Reshaping a nanobody against a phage tail assembly protein

We start with a 126-residue nanobody, modelled against a phage tail assembly protein from Fusobacteriaceae, or possibly one domain of it.

The target: MKETNETEDKNIEEKAETQPKNIKPKIELKEDKVIVTLGGPITFNGEKIGKIELDFNSITGAEICEAESESLGKFFTPLPDVNYSTAYQAAIAAKASGIPFEAILELKSKDFRVITECTKGFLLG

The starting nanobody: QVQLVESGGGSVQAGGSLRLSCAASGNTSSIFIMGWFRQAPGKEREGVAALLISLGLEYYADSVKGRFTVSLDNAKNTVYLQMNSLKPEDTALYYCAARGSSSGGGGGGRRSTLYWGQGTQVTVSA

The predicted pose of the binder on its target:
């Protein structure tokens, strides 16, 4: 009742699949923006995203309204102040960077938290 | 408005250590990133270290990794730069910088502003 060859094949494939790329995100402070280098780069609609540049002063009033509408339309957040909503913070980060909201939502959790914490700092200051 | 005051600069021999301090005052709750820059004579100002306050996330320029450490004392609103194993090429005017957020007074929404200290001189002799 002994397994024949599955263990060896799984070990080889598991070894190749489990080589980790878990690198911490990095922050650079520039005069007009905050640059976040992702620890876990992603591919979104065929485009590779490894770095997000947050230019908070570039955001227009129309983009703020769009960010609020997009975040509430996807994730209802019953908060008195939308600035505490993680979804809103992500939508604002999308406007600040030119990265689609949907792509921001696909970031690995560590990268996502850095992005939303930077944005929260801007929003709540 | 945020004001930043550096201290702790001075002269040391190569291999020595210094600790820079940057005390923040004013609307310090608006600050979400603090950092250190330096400018050697005849060179452009360059980023040395940065700290995302909420997560304690640190960044260092490659030229100072392993030798410099940034840290924050929230109770004193003070960021530090511990500089070890100093080299003559570390000689520069060191600036504290803070990125803060403020509501626009007469102009509308929020602004993200980078505040600067006056600078403190670090001189490392061979």
């Amino acid at each position: 009742m002994k397994e024949t060859n599955e263990t060896e094949d799984k070990n080889i494939e598991e070894k190749a699949e489990t080589q980790p790329k878990n690198i911490k995100p990095k922050i650079e402070l520039k005069e007009d923006k905050v640059i976040v280098t992702l620890g876990g780069p992603i591919t979104f609609n065929g485009e590779k995203i490894g770095k997000i540049e947050l230019d908070f002063n570039s955001i227009t009033g129309a983009e703020i309204c769009e960010a609020e509408s997009e975040s509430l339309g996807k994730f209802f957040t019953p908060l008195p102040d939308v600035n505490y909503s993680t979804a809103y913070q992500a939508a604002i980060a999308a406007k600040a960077s030119g990265i689609p909201f949907e792509a921001i939502l696909e970031l690995k959790s560590k990268d996502f938290r850095v992005i939303t914490e930077c944005t929260k700092g801007f929003l709540l200051g | 408005q945020v004001q930043l005051v550096e201290s702790g600069g001075g002269s040391v021999q190569a291999g020595g250590s210094l600790r820079l301090s940057c005390a923040a005052s004013g609307n310090t709750s608006s600050i979400f990133i603090m950092g250190w820059f330096r400018q050697a004579p005849g060179k452009e100002r360059e980023g040395v270290a940065a700290l995302l306050i909420s997560l304690g996330l640190e960044y260092y320029a490659d030229s100072v990794k392993g030798r410099f450490t940034v840290s924050l004392d929230n109770a004193k609103n003070t960021v530090y730069l511990q500089m070890n194993s100093l080299k003559p090429e570390d000689t520069a005017l060191y600036y504290c910088a803070a990125r803060g957020s403020s509501s626009g007074g007469g102009g509308g929404g929020r602004r993200s502003t980078l505040y600067w200290g006056q600078g403190t001189q670090v001189t490392v002799s061979a």

Numbering runs sequentially along each chain, with no antibody scheme. Residues belong to the binder unless I assign them to the target. Every structure here is computed, and every effect on binding is a judgement drawn from a predicted interface, not a measurement.

The nanobody spans strands and helices on the target. Ile33, Phe37 and Leu114 gather around the target's strand residue Leu29. CDR2 reaches from target Ile27 to a helix, where Ser54 hydrogen-bonds to target Glu117. Further along that helix, target Phe122 meets Phe32 of CDR1 and several CDR3 side chains.

1. We begin with Leu55→Ile/Gly100→Ala. Leu55, in CDR2, lies against target Arg113, Val114 and Glu117, while Gly100, in CDR3, has no lasting contact. Modelled with the target, this variant seems a stronger binder, and it becomes our working design. Ile55 keeps target Val114 and Glu117, and Ala100 stays clear. The contacts don't explain the gain, though alanine may steady the loop.

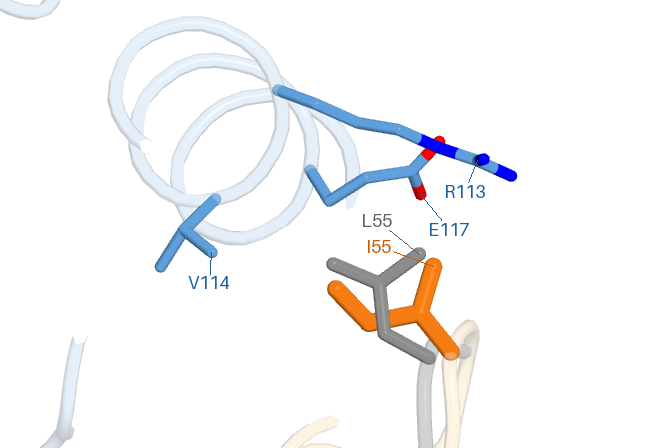
Leu55→Ile beside target Arg113, Val114 and Glu117, with the old side chain gray, the new one orange and target residues blue. Here and below, any dashes link polar atoms that lie close in one sampled model; the discussion ignores those that don't recur across predictions.

2. Next is Gly35→Asn/Arg111→Lys. Gly35, in CDR1, grazes target Leu29, and Arg111, in CDR3, rests on target Asn57. The variant shows far poorer predicted binding, so we leave it. Asn35 packs against target Leu29 and hydrogen-bonds to its backbone, but Lys111 only brushes the target, and a hydrogen bond from Trp116 to target Glu31 disappears. The new bond may not repay crowding a polar group against leucine.

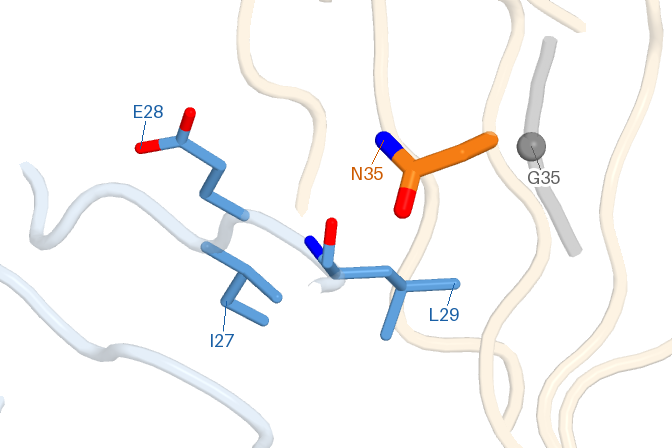
Gly35→Asn with target Ile27, Glu28 and Leu29.

3. Now take Ser101→Val/Ser112→Asp, in CDR3. Both serines touch target Phe122. Ser101 also hydrogen-bonds to its backbone, while Ser112 meets target Phe56 and bonds through its own backbone to target Asn57. With these changes, the nanobody is expected to bind far worse. Val101 packs but cannot supply the hydroxyl's bond. Asp112 keeps the old contacts, placing a charge beside aromatic rings, which is probably costly too.

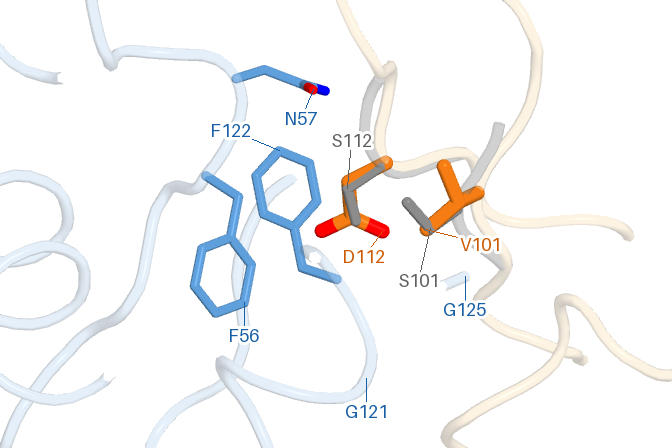
Ser101→Val/Ser112→Asp with target Phe56, Asn57 and Phe122.

4. In Phe32→Tyr/Ser101→Leu, we change a ring lying on target Phe56, Gly121 and Phe122, along with that same hydrogen-bonding serine. Evaluated computationally, the pair hurts binding badly. Tyr32 loses target Phe56, Leu101 lacks the hydrogen bond, and Arg110 and Ser112 stop packing on target Phe122. Larger side chains seem to disturb this close-fitting cluster.

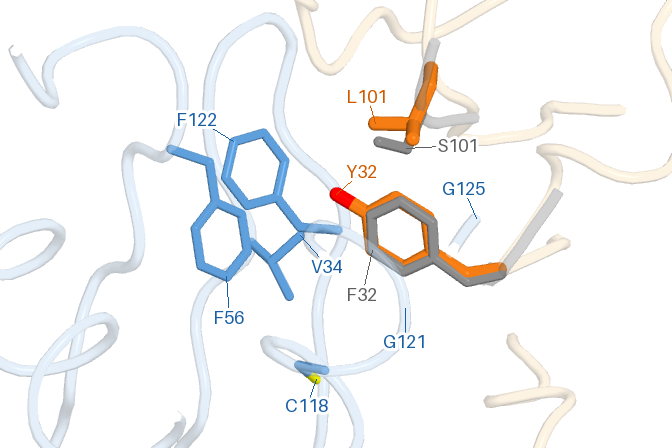
Phe32→Tyr/Ser101→Leu with target Phe56, Gly121, Phe122 and Gly125.

5. Consider Leu57→Ile/Ala97→Tyr. Leu57, in CDR2, touches target Val114, and Ala97, in CDR3, just reaches target Leu29. Swapped into the working design, these changes sharply impair predicted binding. Yet Ile57 adds target Ile27, and Tyr97 packs on target Leu29. Trp116 again loses its bond, but the contacts give no clear explanation. Perhaps the tyrosine is too bulky here.

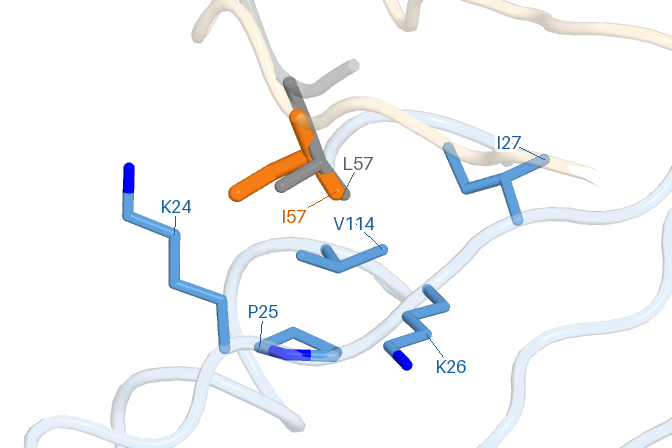
Leu57→Ile with target Pro25, Ile27 and Val114.

6. Phe32→Tyr/Gly35→Thr revisits the ring beside target Phe56 and the glycine near target Leu29. The modelled variant appears a much weaker binder. Thr35 gains packing on target Leu29, while Tyr32 again loses target Phe56. That repeated loss suggests the hydroxyl fits poorly in this hydrophobic spot, though threonine may share the blame.

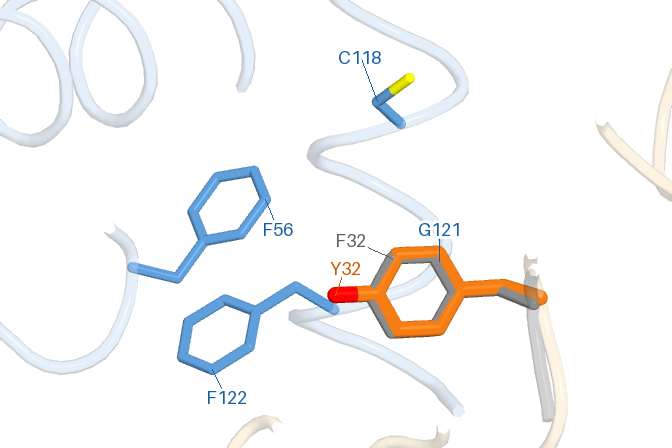
Phe32→Tyr with target Phe56, Cys118, Gly121 and Phe122.

7. We turn to Ile33→His/Leu51→Arg. Ile33, in CDR1, sits against target Ile27, Leu29 and Val34, and Leu51, in CDR2, skims target Ile27. The variant shows much poorer computed binding. No reliable pose emerges, so we cannot read new contacts. Polar or charged replacements plausibly suit this greasy strand surface badly.

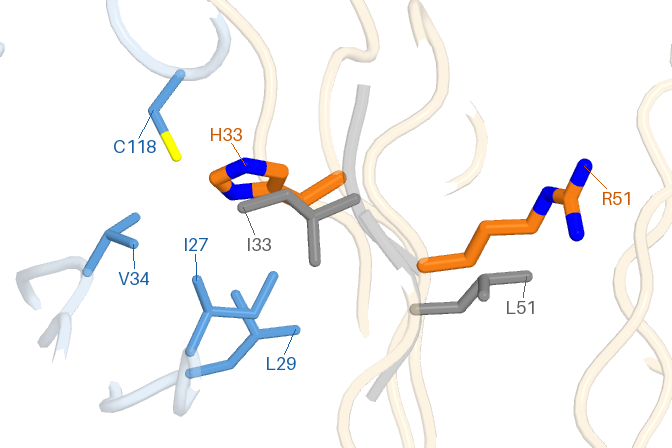
Ile33→His/Leu51→Arg with target Ile27, Leu29 and Val34.

8. Here is Glu58→Thr/Ser112→Pro. Glu58, in CDR2, has no persistent contact, whereas Ser112 touches target Phe56, Asn57 and Phe122. With both in place, the nanobody likely binds far worse in the model. Neither new residue holds the target, and Ser101 and Arg110 lose their bonds to target Phe122, although Arg45 gains a salt bridge to target Glu31. Proline's constrained backbone may unsettle CDR3.

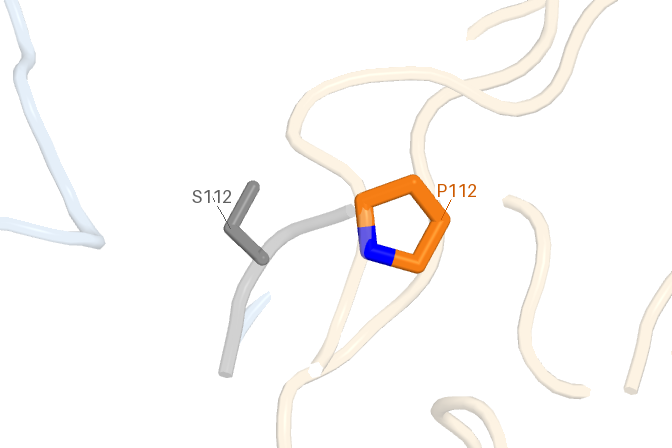
Ser112→Pro, with the old binder laid onto the new pose and no target residue near enough to draw.

9. Arg110→Tyr/Arg111→Leu replaces neighbouring CDR3 arginines. Arg110 packs on target Phe122 and Leu123 and hydrogen-bonds to their backbone, while Arg111 touches target Asn57. By our calculation, the pair hurts binding. Both replacements make only glancing contact, and a new backbone bond from Gly109 to target Leu123 apparently cannot compensate. Arginine's long reach probably suits the exposed carbonyls at this helix end.

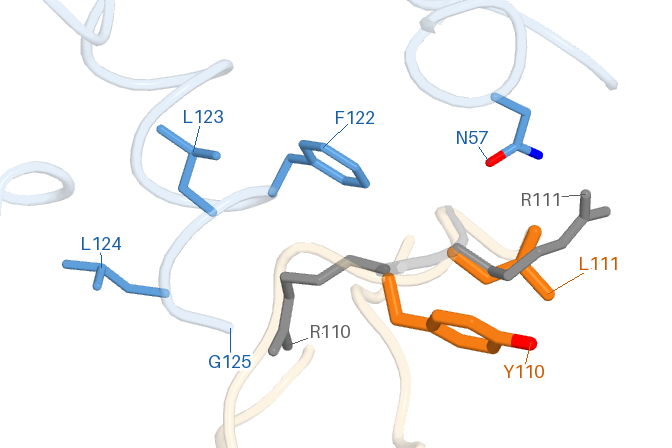
Arg110→Tyr/Arg111→Leu with target Asn57, Phe122 and Leu123.

10. Next comes Leu57→Tyr/Ser103→Arg. Leu57 rests on target Val114, and Ser103, in CDR3, has no regular partner. Introduced into the working design, these changes boost predicted binding, and we keep both. Tyr57 spreads across target Lys24, Pro25, Ile27 and Val114 and hydrogen-bonds to the Pro25 backbone. Glu58 gains a backbone bond to target Lys24. Arg103 makes no steady contact, so tyrosine is the likelier contributor, though it is not tested alone.

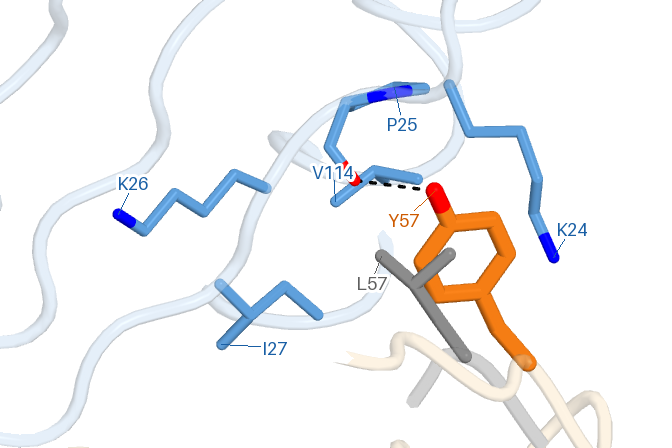
Leu57→Tyr with target Lys24, Pro25, Ile27 and Val114.

11. Ser101→Phe/Arg110→Tyr changes two residues that pack on target Phe122 and hydrogen-bonds from each reach its backbone. Modelled in complex, the variant looks a far weaker binder. It finds no dependable pose. As in earlier variants at these positions, giving up polar anchors for hydrophobic bulk seems a poor trade.

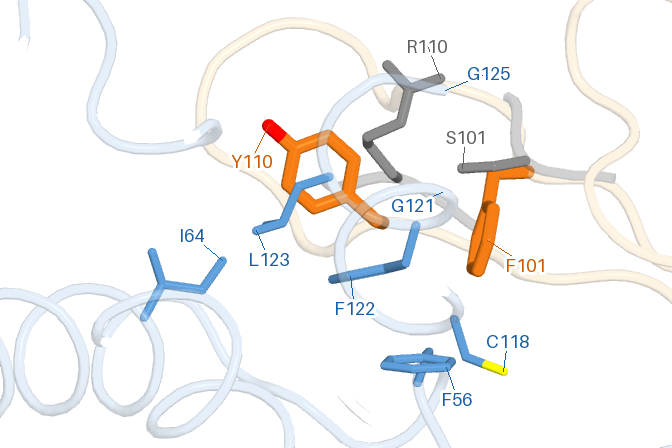
Ser101→Phe/Arg110→Tyr with target Phe56, Phe122 and Leu123.

12. Now we try Arg99→Tyr/Leu114→Lys, in CDR3. Arg99 touches target Val34 and bonds to the backbone of target Lys30, Glu31 and Lys33. Leu114 lies along target Leu29, Lys30 and Glu31. The variant shows far poorer predicted binding, and its placement is too uncertain to interpret. Lysine may be unwelcome beside target Leu29, or tyrosine may not fit.

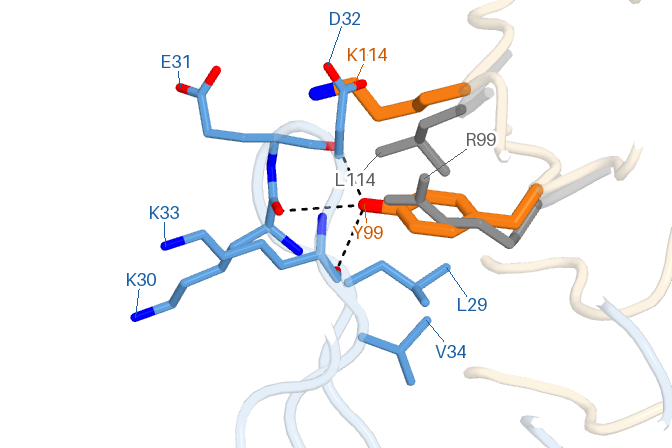
Arg99→Tyr/Leu114→Lys with target Leu29, Lys30, Glu31 and Val34.

13. Take Phe32→His/Tyr57→Trp. Phe32 now meets target Phe56, Cys118, Gly121 and Phe122, while Tyr57 spans target Lys24 to Val114 by way of Pro25 and Ile27. With these changes, the nanobody is predicted to bind much worse. His32 retains only target Gly121. Trp57 reaches target Lys110 but loses Ile27 and the bond to Pro25. Either loss could matter, so aromatic character alone seems insufficient.

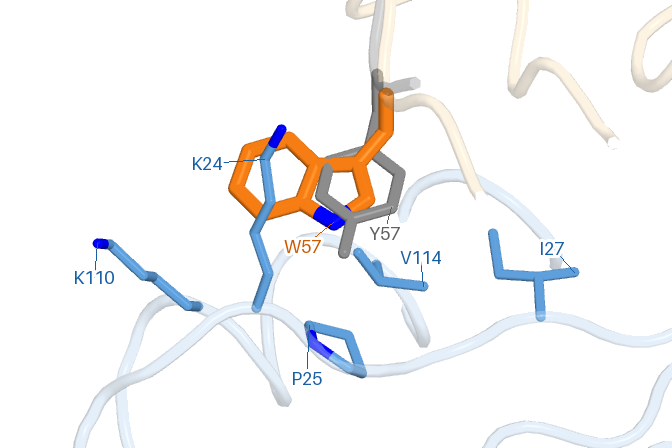
Tyr57→Trp with target Lys24, Pro25, Ile27, Lys110 and Val114.

14. Ser29→Ala/Phe32→Asp pairs a CDR1 serine that grazes target Gly125 with the ring nestled against target Phe56 and Phe122. When evaluated, the pair greatly hurts computed binding. Ala29 behaves like the serine, but Asp32 keeps only target Gly121, and Arg99's hydrogen bonds rearrange. A short, charged side chain probably cannot fill this hydrophobic site.

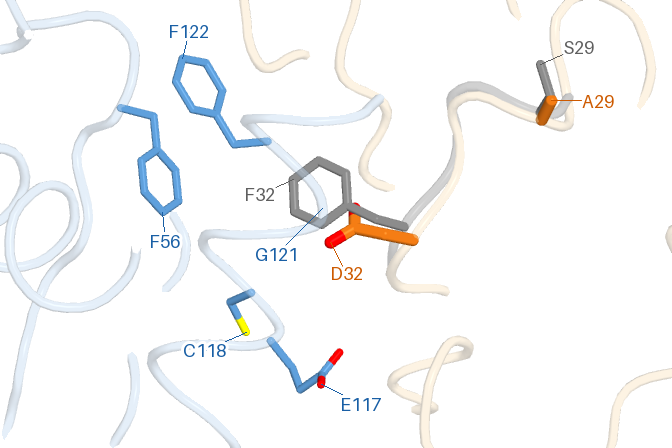
Ser29→Ala/Phe32→Asp with target Phe56, Cys118, Gly121 and Phe122.

15. We move to Arg99→Leu/Ser112→Ala. Arg99 bonds to the target backbone around Glu31, and Ser112 touches target Phe56, Asn57 and Phe122. Swapped in, the changes improve predicted binding, and both join the working design. Leu99 packs on target Leu29 and Asp32, and Leu114 gains a backbone bond to target Asp32. Ala112 keeps target Asn57 and Phe122. Compact nonpolar packing may outweigh arginine's bonds. Trp116's bond goes here too, so it appears dispensable.

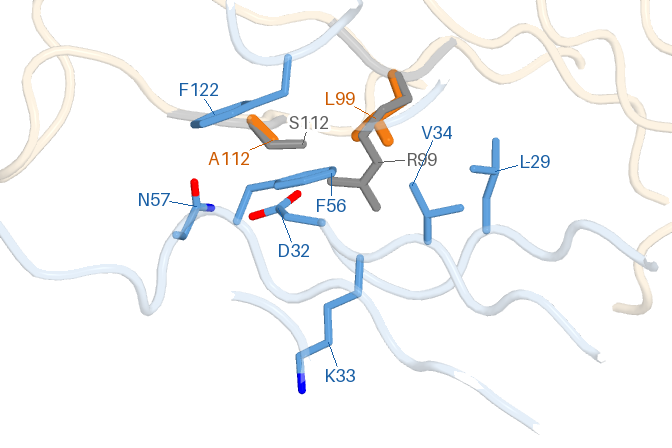
Arg99→Leu/Ser112→Ala with target Leu29, Asp32, Asn57 and Phe122.

16. Leu52→Phe/Leu114→Phe enlarges two leucines. Leu52, in CDR2, sits among target Ile27, Val114, Glu117 and Cys118, and Leu114 touches target Leu29, Glu31 and Asp32. The modelled variant seems a much weaker binder. No trustworthy pose forms, perhaps because at least one site lacks room for a ring.

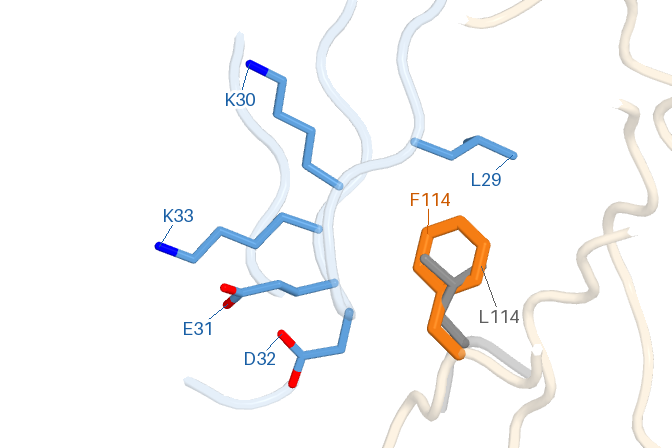
Leu114→Phe with target Leu29, Glu31 and Asp32.

17. Consider Glu58→Thr/Ala112→Pro. Glu58 now has its backbone bond to target Lys24, and Ala112 holds target Asn57 and Phe122. The variant shows far poorer expected binding. This time Pro112 keeps those contacts and adds target Phe56, but position 58 loses its bond, as does Leu114 with target Asp32. Proline may strain the loop, though it is never tested apart from Thr58.

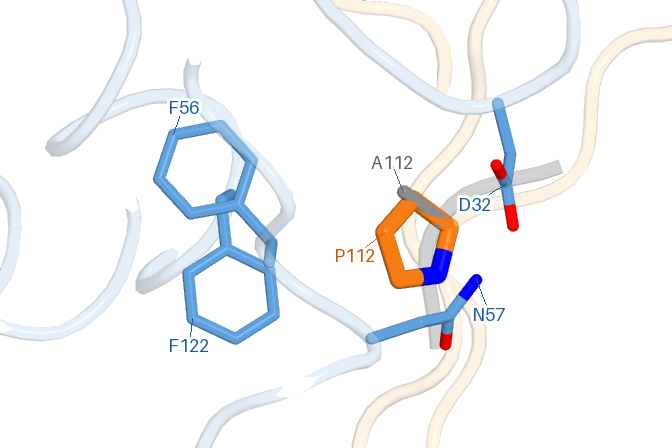
Ala112→Pro with target Asp32, Phe56, Asn57 and Phe122.

18. In Leu52→Phe/Ser54→Leu, both original CDR2 residues meet target Glu117, the leucine by packing and the serine by a hydrogen bond. With these replacements, the model suggests far worse binding. Phe52 keeps target Ile27, Val114 and Cys118, but neither new residue holds Glu117, and Tyr57 slips off target Pro25. Extra bulk and the missing hydroxyl probably unseat the loop.

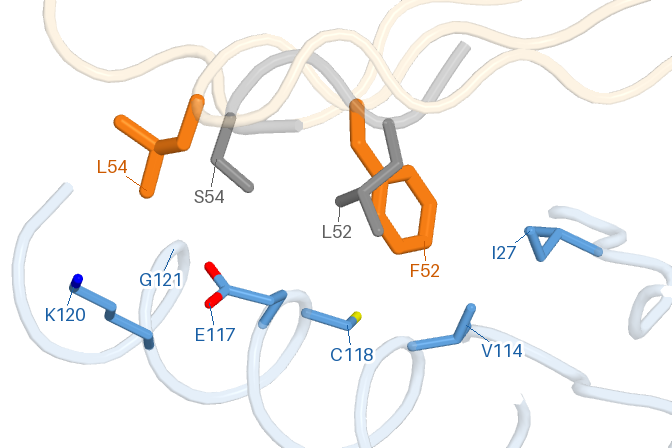
Leu52→Phe/Ser54→Leu with target Ile27, Val114, Glu117 and Cys118.

The best design overall is variant 15, carrying Leu55→Ile/Leu57→Tyr/Arg99→Leu/Gly100→Ala/Ser103→Arg/Ser112→Ala. It is predicted to bind far better than the start, with a confidently modelled interface.

Its sequence: QVQLVESGGGSVQAGGSLRLSCAASGNTSSIFIMGWFRQAPGKEREGVAALLISIGYEYYADSVKGRFTVSLDNAKNTVYLQMNSLKPEDTALYYCAALASSRGGGGGGRRATLYWGQGTQVTVSA

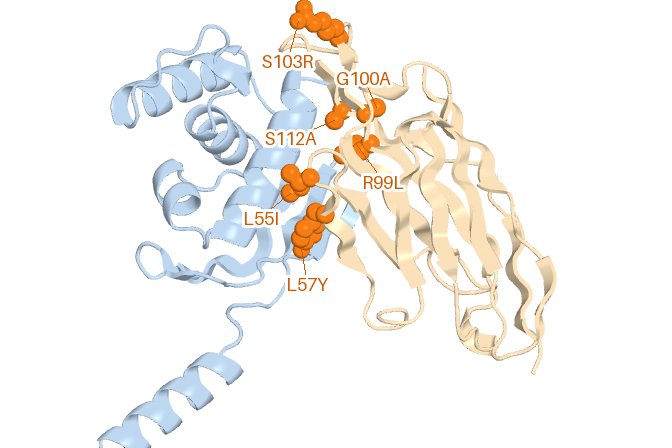
The final complex, with the target pale blue, the binder pale orange and side chains that differ from the start as orange spheres.

So what does this target want? Changes came in pairs, so each preference is an inference. The predictions favor Phe32 against target Phe56 and Phe122, and aliphatic side chains at 33, 99 and 114 around target Leu29. In CDR2, they favor Leu52 and Ile55 on the helix, Ser54 bonding to target Glu117, and Tyr57 combining packing with a bond to target Pro25. At the helix end, they favor Ser101 and Arg110 as hydrogen-bond donors, with Arg111 and a small Ala112 beside target Asn57.

They disfavor polar replacements at 32 and 33, added bulk at 35, 52, 97 and 101, and aspartate or proline at 112. Above all, the predictions favor nonpolar side chains sized to their sites, with the hydrogen bonds to the target's helix left intact.